# An antibody Fv against ribosomal protein uS17c

The binder covers a surface made mostly of β-strands on the small ribosomal subunit protein uS17c from flowering plants (Magnoliopsida). Hydrophobic and charged side chains lie close together there. All structures and binding effects described here come from computer prediction, not from experiments.

Target sequence: MKPVIGMVVSNKMQKSVVVAVDHLFHHKLYNRYVKRTSKFMAHDENNECNIGDRVRLDPSRPLSKRKHWVVAEILKKARIYVPPSAKSSESSTNA

Starting Fv: VH: EVQLVESGAEVVKPGASVKMSCKASGYTFTSYFMHWIKQTPGQGLEWIGAIYPKNGFTSYTQKFKVKATLTSDKSSSTAYMQLSSLTSEDSAVYFCARTELSPPFPLDYWGQGTSVTVSS VL: DIVMTQSPASLTVSLGQRATISCRASKSISESNSDYLHWYQQRPGQPPKLLIYLADLLESGVPARFNGSGSGTDFTLNIHPVEEEDAATYYCQHFDDMSLTFGSGTKLEIK

In silico complex, binder last:
Amino acid sequence: MKPVIGMVVSNKMQKSVVVAVDHLFHHKLYNRYVKRTSKFMAHDENNECNIGDRVRLDPSRPLSKRKHWVVAEILKKARIYVPPSAKSSESSTNA
Amino acid sequence: EVQLVESGAEVVKPGASVKMSCKASGYTFTSYFMHWIKQTPGQGLEWIGAIYPKNGFTSYTQKFKVKATLTSDKSSSTAYMQLSSLTSEDSAVYFCARTELSPPFPLDYWGQGTSVTVSS
Amino acid sequence: DIVMTQSPASLTVSLGQRATISCRASKSISESNSDYLHWYQQRPGQPPKLLIYLADLLESGVPARFNGSGSGTDFTLNIHPVEEEDAATYYCQHFDDMSLTFGSGTKLEIK
């Protein structure tokens, strides 16, 4: 199996993300190849992925029933992630 | 190491046909789409169509549906394009290039190009 | 059918300066999780070479002075600082459901 590129669509579970991956599907009725999206569960050891990140997934041996992928690299962080209430924070503590 | 080696330059007369080849090596030929692209001097790049050697699927831009025929030979890992009823407008450089069936779907390897000259 | 329009058709840039090349789609191409827009460099006498994929990701071996950006209908390739070897024609290319469309091309010359 080859590495794939996808977008993180869920990061709600510890050390796991759901990644949407496009592929070309042969629609036999119309004899065409069309884009389809599959979702894969992937291991994120350090919980580094956010929704919207573009990631490379490497295949791995089964880590659980549904987790056969590992997040190998975050290729691009989501463009904008602003936590709620995070505005002009003046921290009086060290950086 | 992936290589796409195209057949040599062709000088042909109007009304004739020409068949060019693109021999692939360094990867599983039947697992990638093979595309053909026309480049006219000063005009840029124009997609002709693609073939998927695994099952023989072909797709063409409407402009080329009558002009071009794409075939392949799995045993020799070679893709072919035949151009029929040649005119001076068919004089161009023709590239083969491949794409994966998985993201990001770019044309990651290209042949060196086959020059076709249609002259009276 | 999507038309990809590039501007300018040609430009001349001094060594070390910035070159900016635009690619515009006739309709939005951000319908999925990714913008399947790629950039290619074609030096004289050579086949095109993949430069940037997914609008803004560099292909392996491509120098960091190349930068892609944009989404939807408007995409940009920036080259800074421009070097002599960057003299080439640059093409954007859209991919959707086995339909490939190339931009009109932009010729970059170095003075």

Numbering runs sequentially along each chain, and binder residues are labelled heavy or light. Initially, heavy CDR-H3 lies along target Asp22, His23 and Leu24, heavy aromatic rings gather around target Tyr33, and light-chain aspartates pair with target Lys35 and Lys76. Each candidate is built on and compared with the baseline, the best design so far.

## CDR-H2 and the light-chain loops

Heavy F57P + P104G is predicted to bind far more weakly. Heavy Phe57 rests against target Asn31, Arg32 and Tyr33 in the baseline, while heavy Pro104 only grazes target Ile5. The candidate cannot be placed reliably. Losing an aromatic face could be responsible, as could the altered flexibility of either loop.

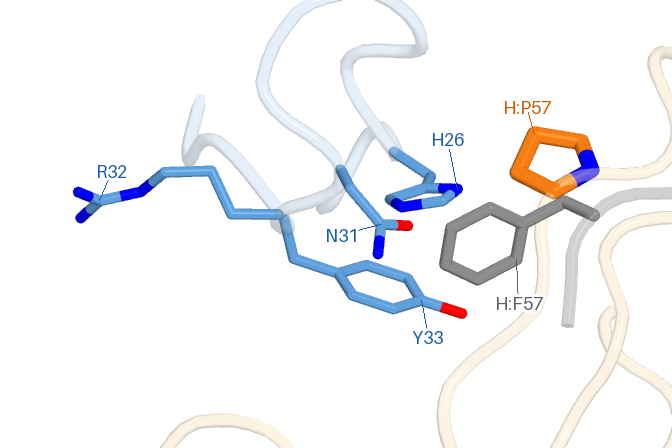
Heavy F57P near target Asn31, Arg32 and Tyr33, with the old side chain gray, the new one orange and target residues blue. Only one of the repeated predictions is pictured each time, with dashes for its possible hydrogen bonds; the discussion ignores those that don't recur across predictions.

With heavy Y52D + light D97P, predicted binding is essentially unchanged. Heavy Asp52 keeps the tyrosine's contact with target Tyr33 and adds a hydrogen bond. Light Pro97 trades contact with target Val34 and a hydrogen bond to the Lys35 backbone for packing against target Leu24 and Lys35. Gains and losses may cancel, and the baseline stays.

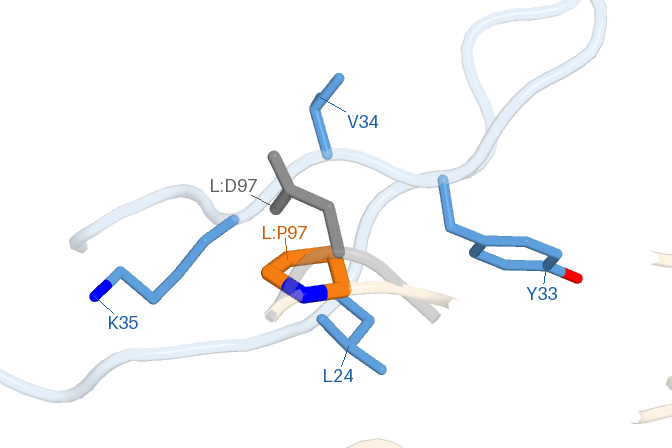
Light D97P beside target Leu24, Val34 and Lys35.

Light S32D + N33L + M98V is expected to reduce affinity sharply. In the baseline, light Ser32 and Asn33 hardly reach the target, whereas light Met98 lies against target Leu24 and Tyr33. A shorter valine might leave that hydrophobic patch uncovered, but no dependable binding arrangement emerges to check this.

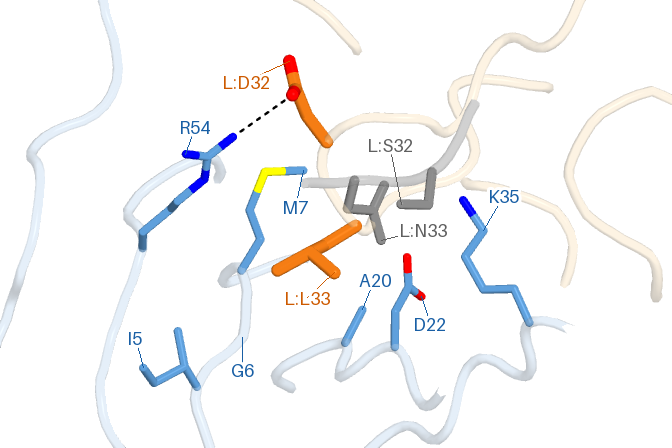
Light S32D + N33L near target Met7, Asp22 and Lys35.

Predicted binding is also much weaker for heavy N55F + light L54I + D96A. These swaps remove the heavy Asn55 amide that hydrogen-bonds to target Tyr33 and the light Asp96 carboxylate that pairs with target Lys35. Light Leu54 has only glancing contacts to lose. The missing polar groups are plausible causes, though the candidate's placement is uncertain.

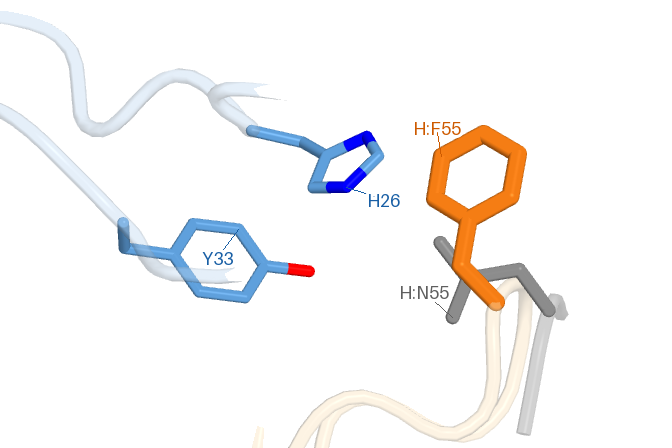
Heavy N55F beside target His26 and Tyr33.

Heavy Y52F + light S32Y + L54Q leaves predicted binding about the same. Heavy Phe52 still meets target Tyr33, suggesting that the old hydroxyl is dispensable, and light Tyr32 merely brushes target Met7. Light Gln54 gains a backbone hydrogen bond with target Arg54, but light Asp56 loses its salt bridge to target Lys76. The starting design remains the baseline.

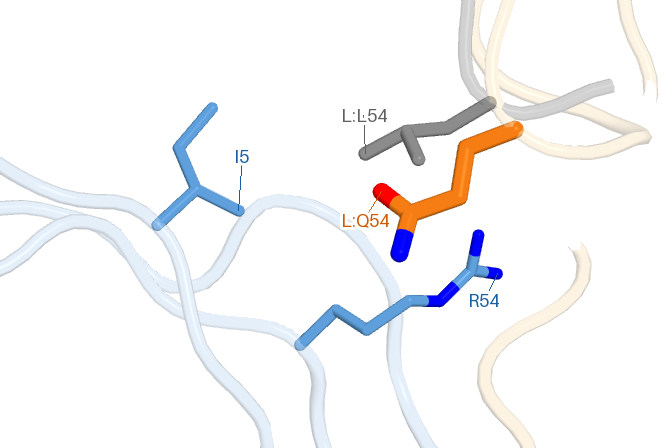
Light L54Q near target Ile5 and Arg54.

## CDR-H3 and its light-chain neighbours

Heavy P103M + F105Y + light N33F is predicted to boost binding greatly, and becomes the baseline. Where heavy Pro103 meets only target Asp22, methionine also reaches target Ile5 and Val21. It forms a backbone hydrogen bond with that aspartate too, and unlike proline it has an amide hydrogen to offer.

Heavy Tyr105, with its added hydroxyl, keeps the ring's contacts with target His23 and Leu24 and hydrogen-bonds to the backbone of target Asp22 and His23. Light Phe33 spreads over target Met7, Ala20, Asp22 and Thr37, where asparagine scarcely reached the methionine. Nearby, light Glu31 gains a salt bridge to target Lys35. Any of the three swaps could contribute.

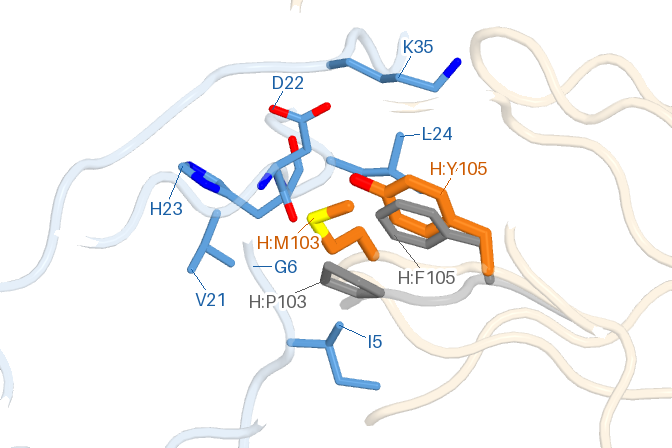
Heavy P103M + F105Y along target Ile5, Val21, Asp22, His23 and Leu24.

Predicted binding is improved again by heavy S102T + light D97T, and both swaps are carried forward. Heavy Thr102 settles against target His23, which serine only skims, perhaps thanks to its extra methyl group. Light Thr97 stays on target Val34 but gives up the hydrogen bond to the Lys35 backbone. Elsewhere, heavy Asn55 gains a hydrogen bond to target His26.

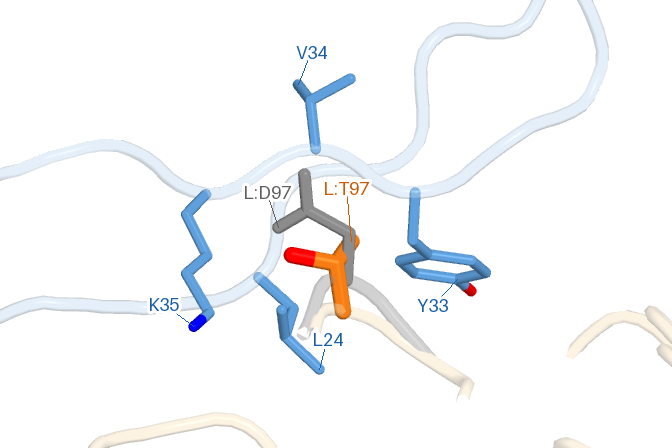
Light D97T beside target Tyr33, Val34 and Lys35.

Heavy M103P + light T97N is predicted to diminish binding severely. Restoring proline removes the contacts with target Ile5 and Val21 and the backbone bond with target Asp22. Heavy Tyr105 also loses both its hydrogen bonds, so the two heavy positions may work together. Light Asn97 no longer rests on target Val34.

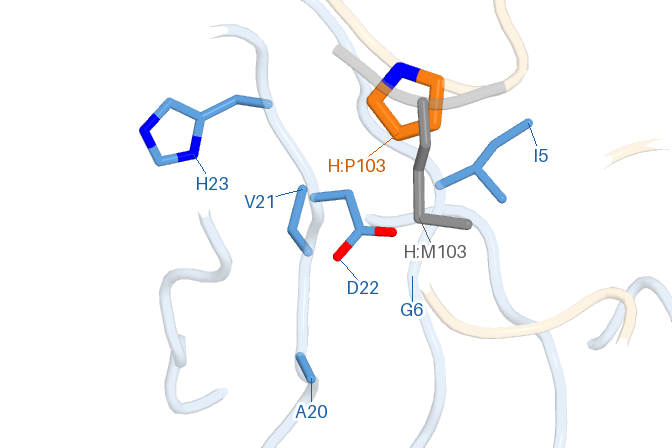
Heavy M103P near target Ile5, Val21 and Asp22.

For light F33N + T97N, predicted binding is weaker. Light Asn33 retains target Met7 but loses target Ala20 and Asp22, which the broad ring covers. Light Asn97 again leaves target Val34. Since this candidate shares light T97N with the previous one and falls less, heavy Met103 appears to matter more than light Phe33.

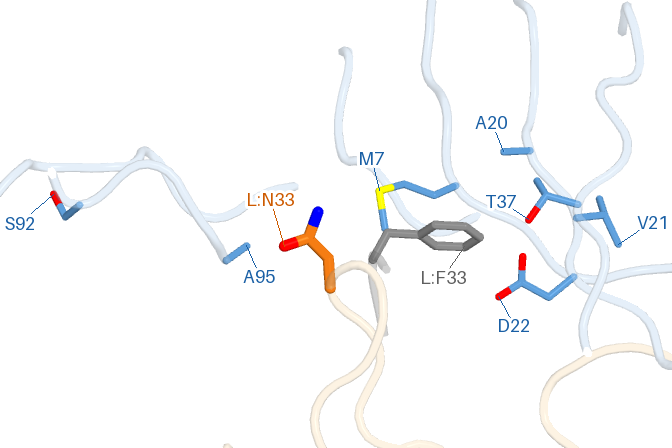
Light F33N facing target Met7, Ala20 and Asp22.

## Around target Leu24 and Arg54

Heavy L101G + light Y36L + D56Y is expected to reduce affinity drastically. Each site holds a polar link in the baseline: heavy Leu101 bonds backbone to backbone with target Leu24, light Tyr36 hydrogen-bonds to target Asp22, and light Asp56 now pairs with target Arg54. The light swaps remove the groups involved, and glycine may loosen CDR-H3. No trustworthy complex emerges to separate these effects.

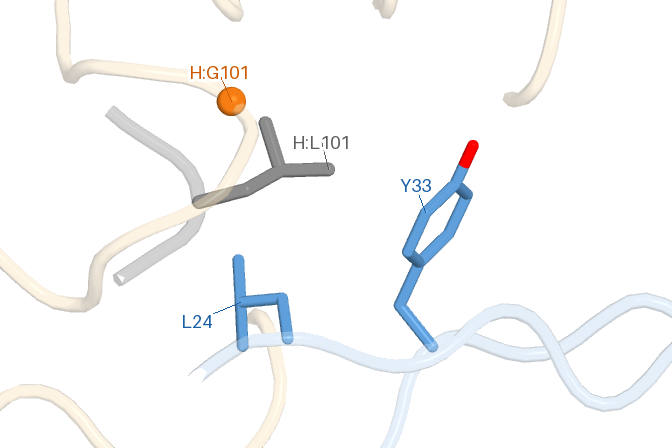
Heavy L101G near target Leu24 and Tyr33.

Predicted binding is reduced with heavy L101F + light F95L. Heavy Phe101 lies against target Tyr33 and lacks the backbone bond with target Leu24, so a side-chain swap can apparently disturb main-chain pairing. Light Leu95, smaller than phenylalanine, loses target Leu24 and Lys35 and finds no lasting partner.

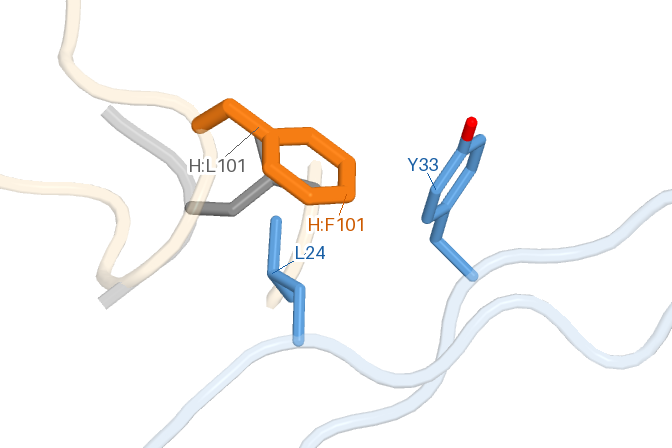
Heavy L101F beside target Leu24 and Tyr33.

Heavy Y105L + light L57D is likewise predicted to bind more weakly. Heavy Leu105 keeps contact with target Leu24 but has no hydroxyl for the backbone of target Asp22 and His23. Light Asp57 gains a salt bridge to target Arg54 while giving up leucine's packing against target Leu75 and Lys76. The new charge pair seemingly cannot offset these losses.

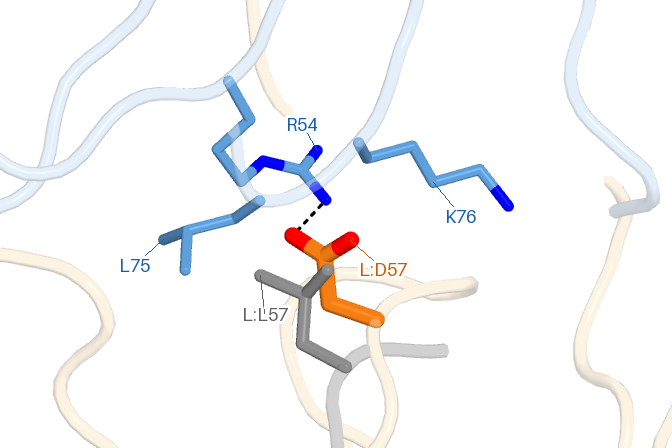
Light L57D among target Arg54, Leu75 and Lys76.

With heavy L101V + T102K + light D56W, predicted binding is far weaker. Heavy Val101 loses the backbone bond with target Leu24, and heavy Lys102 leaves target His23. Light Trp56 trades the salt bridge to target Arg54 for contact with target Lys76. Heavy Met103 and Tyr105 also lose their hydrogen bonds to target Asp22, suggesting that the loop has shifted.

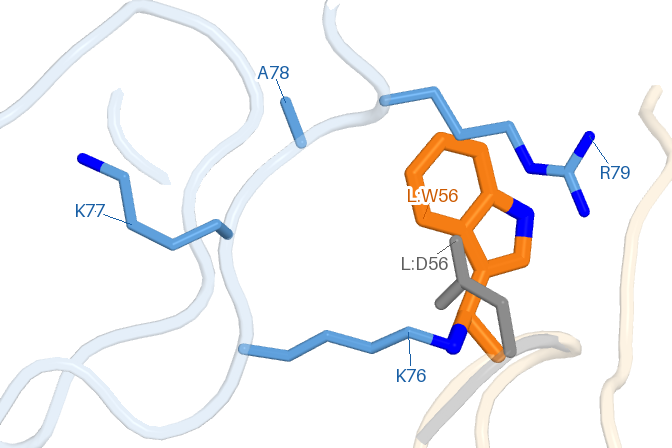
Light D56W near target Lys76, Lys77 and Arg79, with the old binder laid onto the new pose.

## The target strand from Asp22 to Leu24

Heavy T102H + Y105E is predicted to diminish binding greatly. Heavy His102 meets target Val4 instead of His23. Heavy Glu105 makes no steady contact, forfeiting tyrosine's packing and hydrogen bonds. Its carboxylate cannot donate to backbone carbonyls and may be repelled by target Asp22. Heavy Met103 loses its backbone bond as well.

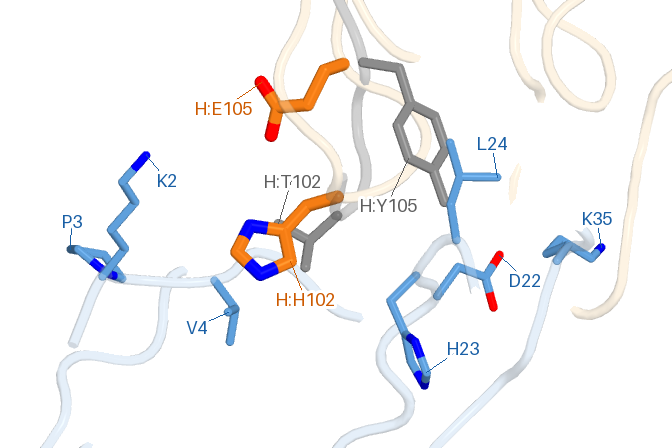
Heavy T102H + Y105E near target Val4, Asp22, His23 and Leu24.

Heavy L101H + Y105L is expected to reduce affinity. Heavy His101 touches and hydrogen-bonds to target Tyr33, while the backbone bond with target Leu24 passes to heavy Thr102. Heavy Leu105 only grazes target Ile5, with none of tyrosine's hydrogen bonds. The rearranged loop seems to fit the strand less well.

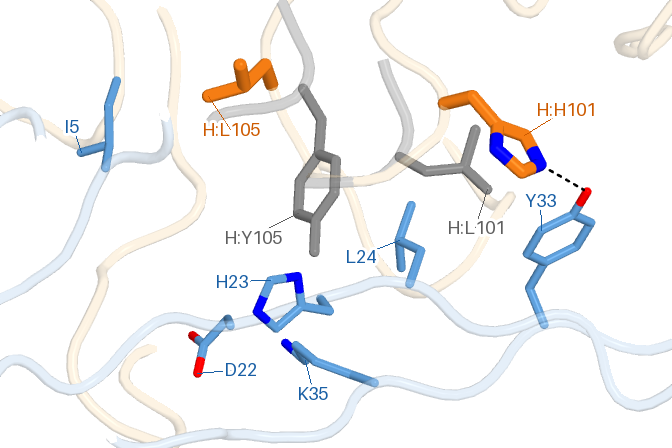
Heavy L101H + Y105L near target Ile5, Leu24 and Tyr33.

## What the target wants

The best design carries heavy S102T + P103M + F105Y and light N33F + D97T. It is predicted to bind far more tightly than the starting Fv, with a confidently modelled interface.

Final Fv: VH: EVQLVESGAEVVKPGASVKMSCKASGYTFTSYFMHWIKQTPGQGLEWIGAIYPKNGFTSYTQKFKVKATLTSDKSSSTAYMQLSSLTSEDSAVYFCARTELTMPYPLDYWGQGTSVTVSS VL: DIVMTQSPASLTVSLGQRATISCRASKSISESFSDYLHWYQQRPGQPPKLLIYLADLLESGVPARFNGSGSGTDFTLNIHPVEEEDAATYYCQHFDTMSLTFGSGTKLEIK

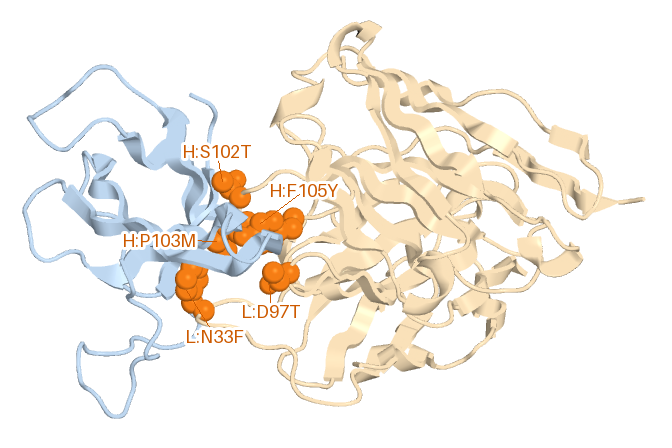
The whole final complex, with the target pale blue, the binder pale orange and side chains that differ from the start as orange spheres.

The predictions favor a CDR-H3 that hydrogen-bonds to the main chain of target Asp22 through Leu24. Leucine at heavy 101 supports that pairing, and a compact threonine at heavy 102 fits against target His23. Heavy 103 suits a long hydrophobic residue with a backbone amide hydrogen, and heavy 105 an aromatic ring with a hydroxyl.

Around this core, they favor phenylalanines at heavy 57 by target Tyr33, light 33 over target Met7 and Ala20, and light 95 against target Leu24. Light Thr97 and Leu57 cover target Val34 and Leu75. Heavy Asn55 and light Tyr36 supply hydrogen bonds, and acidic light Glu31 and Asp56 meet target Lys35 and Arg54.

The predictions argue against proline at heavy 103, leucine or glutamate at heavy 105, bulky residues at heavy 102, and trading away packing for a salt bridge or a contact with target Tyr33. Because every candidate combines swaps, these single-position preferences remain inferences.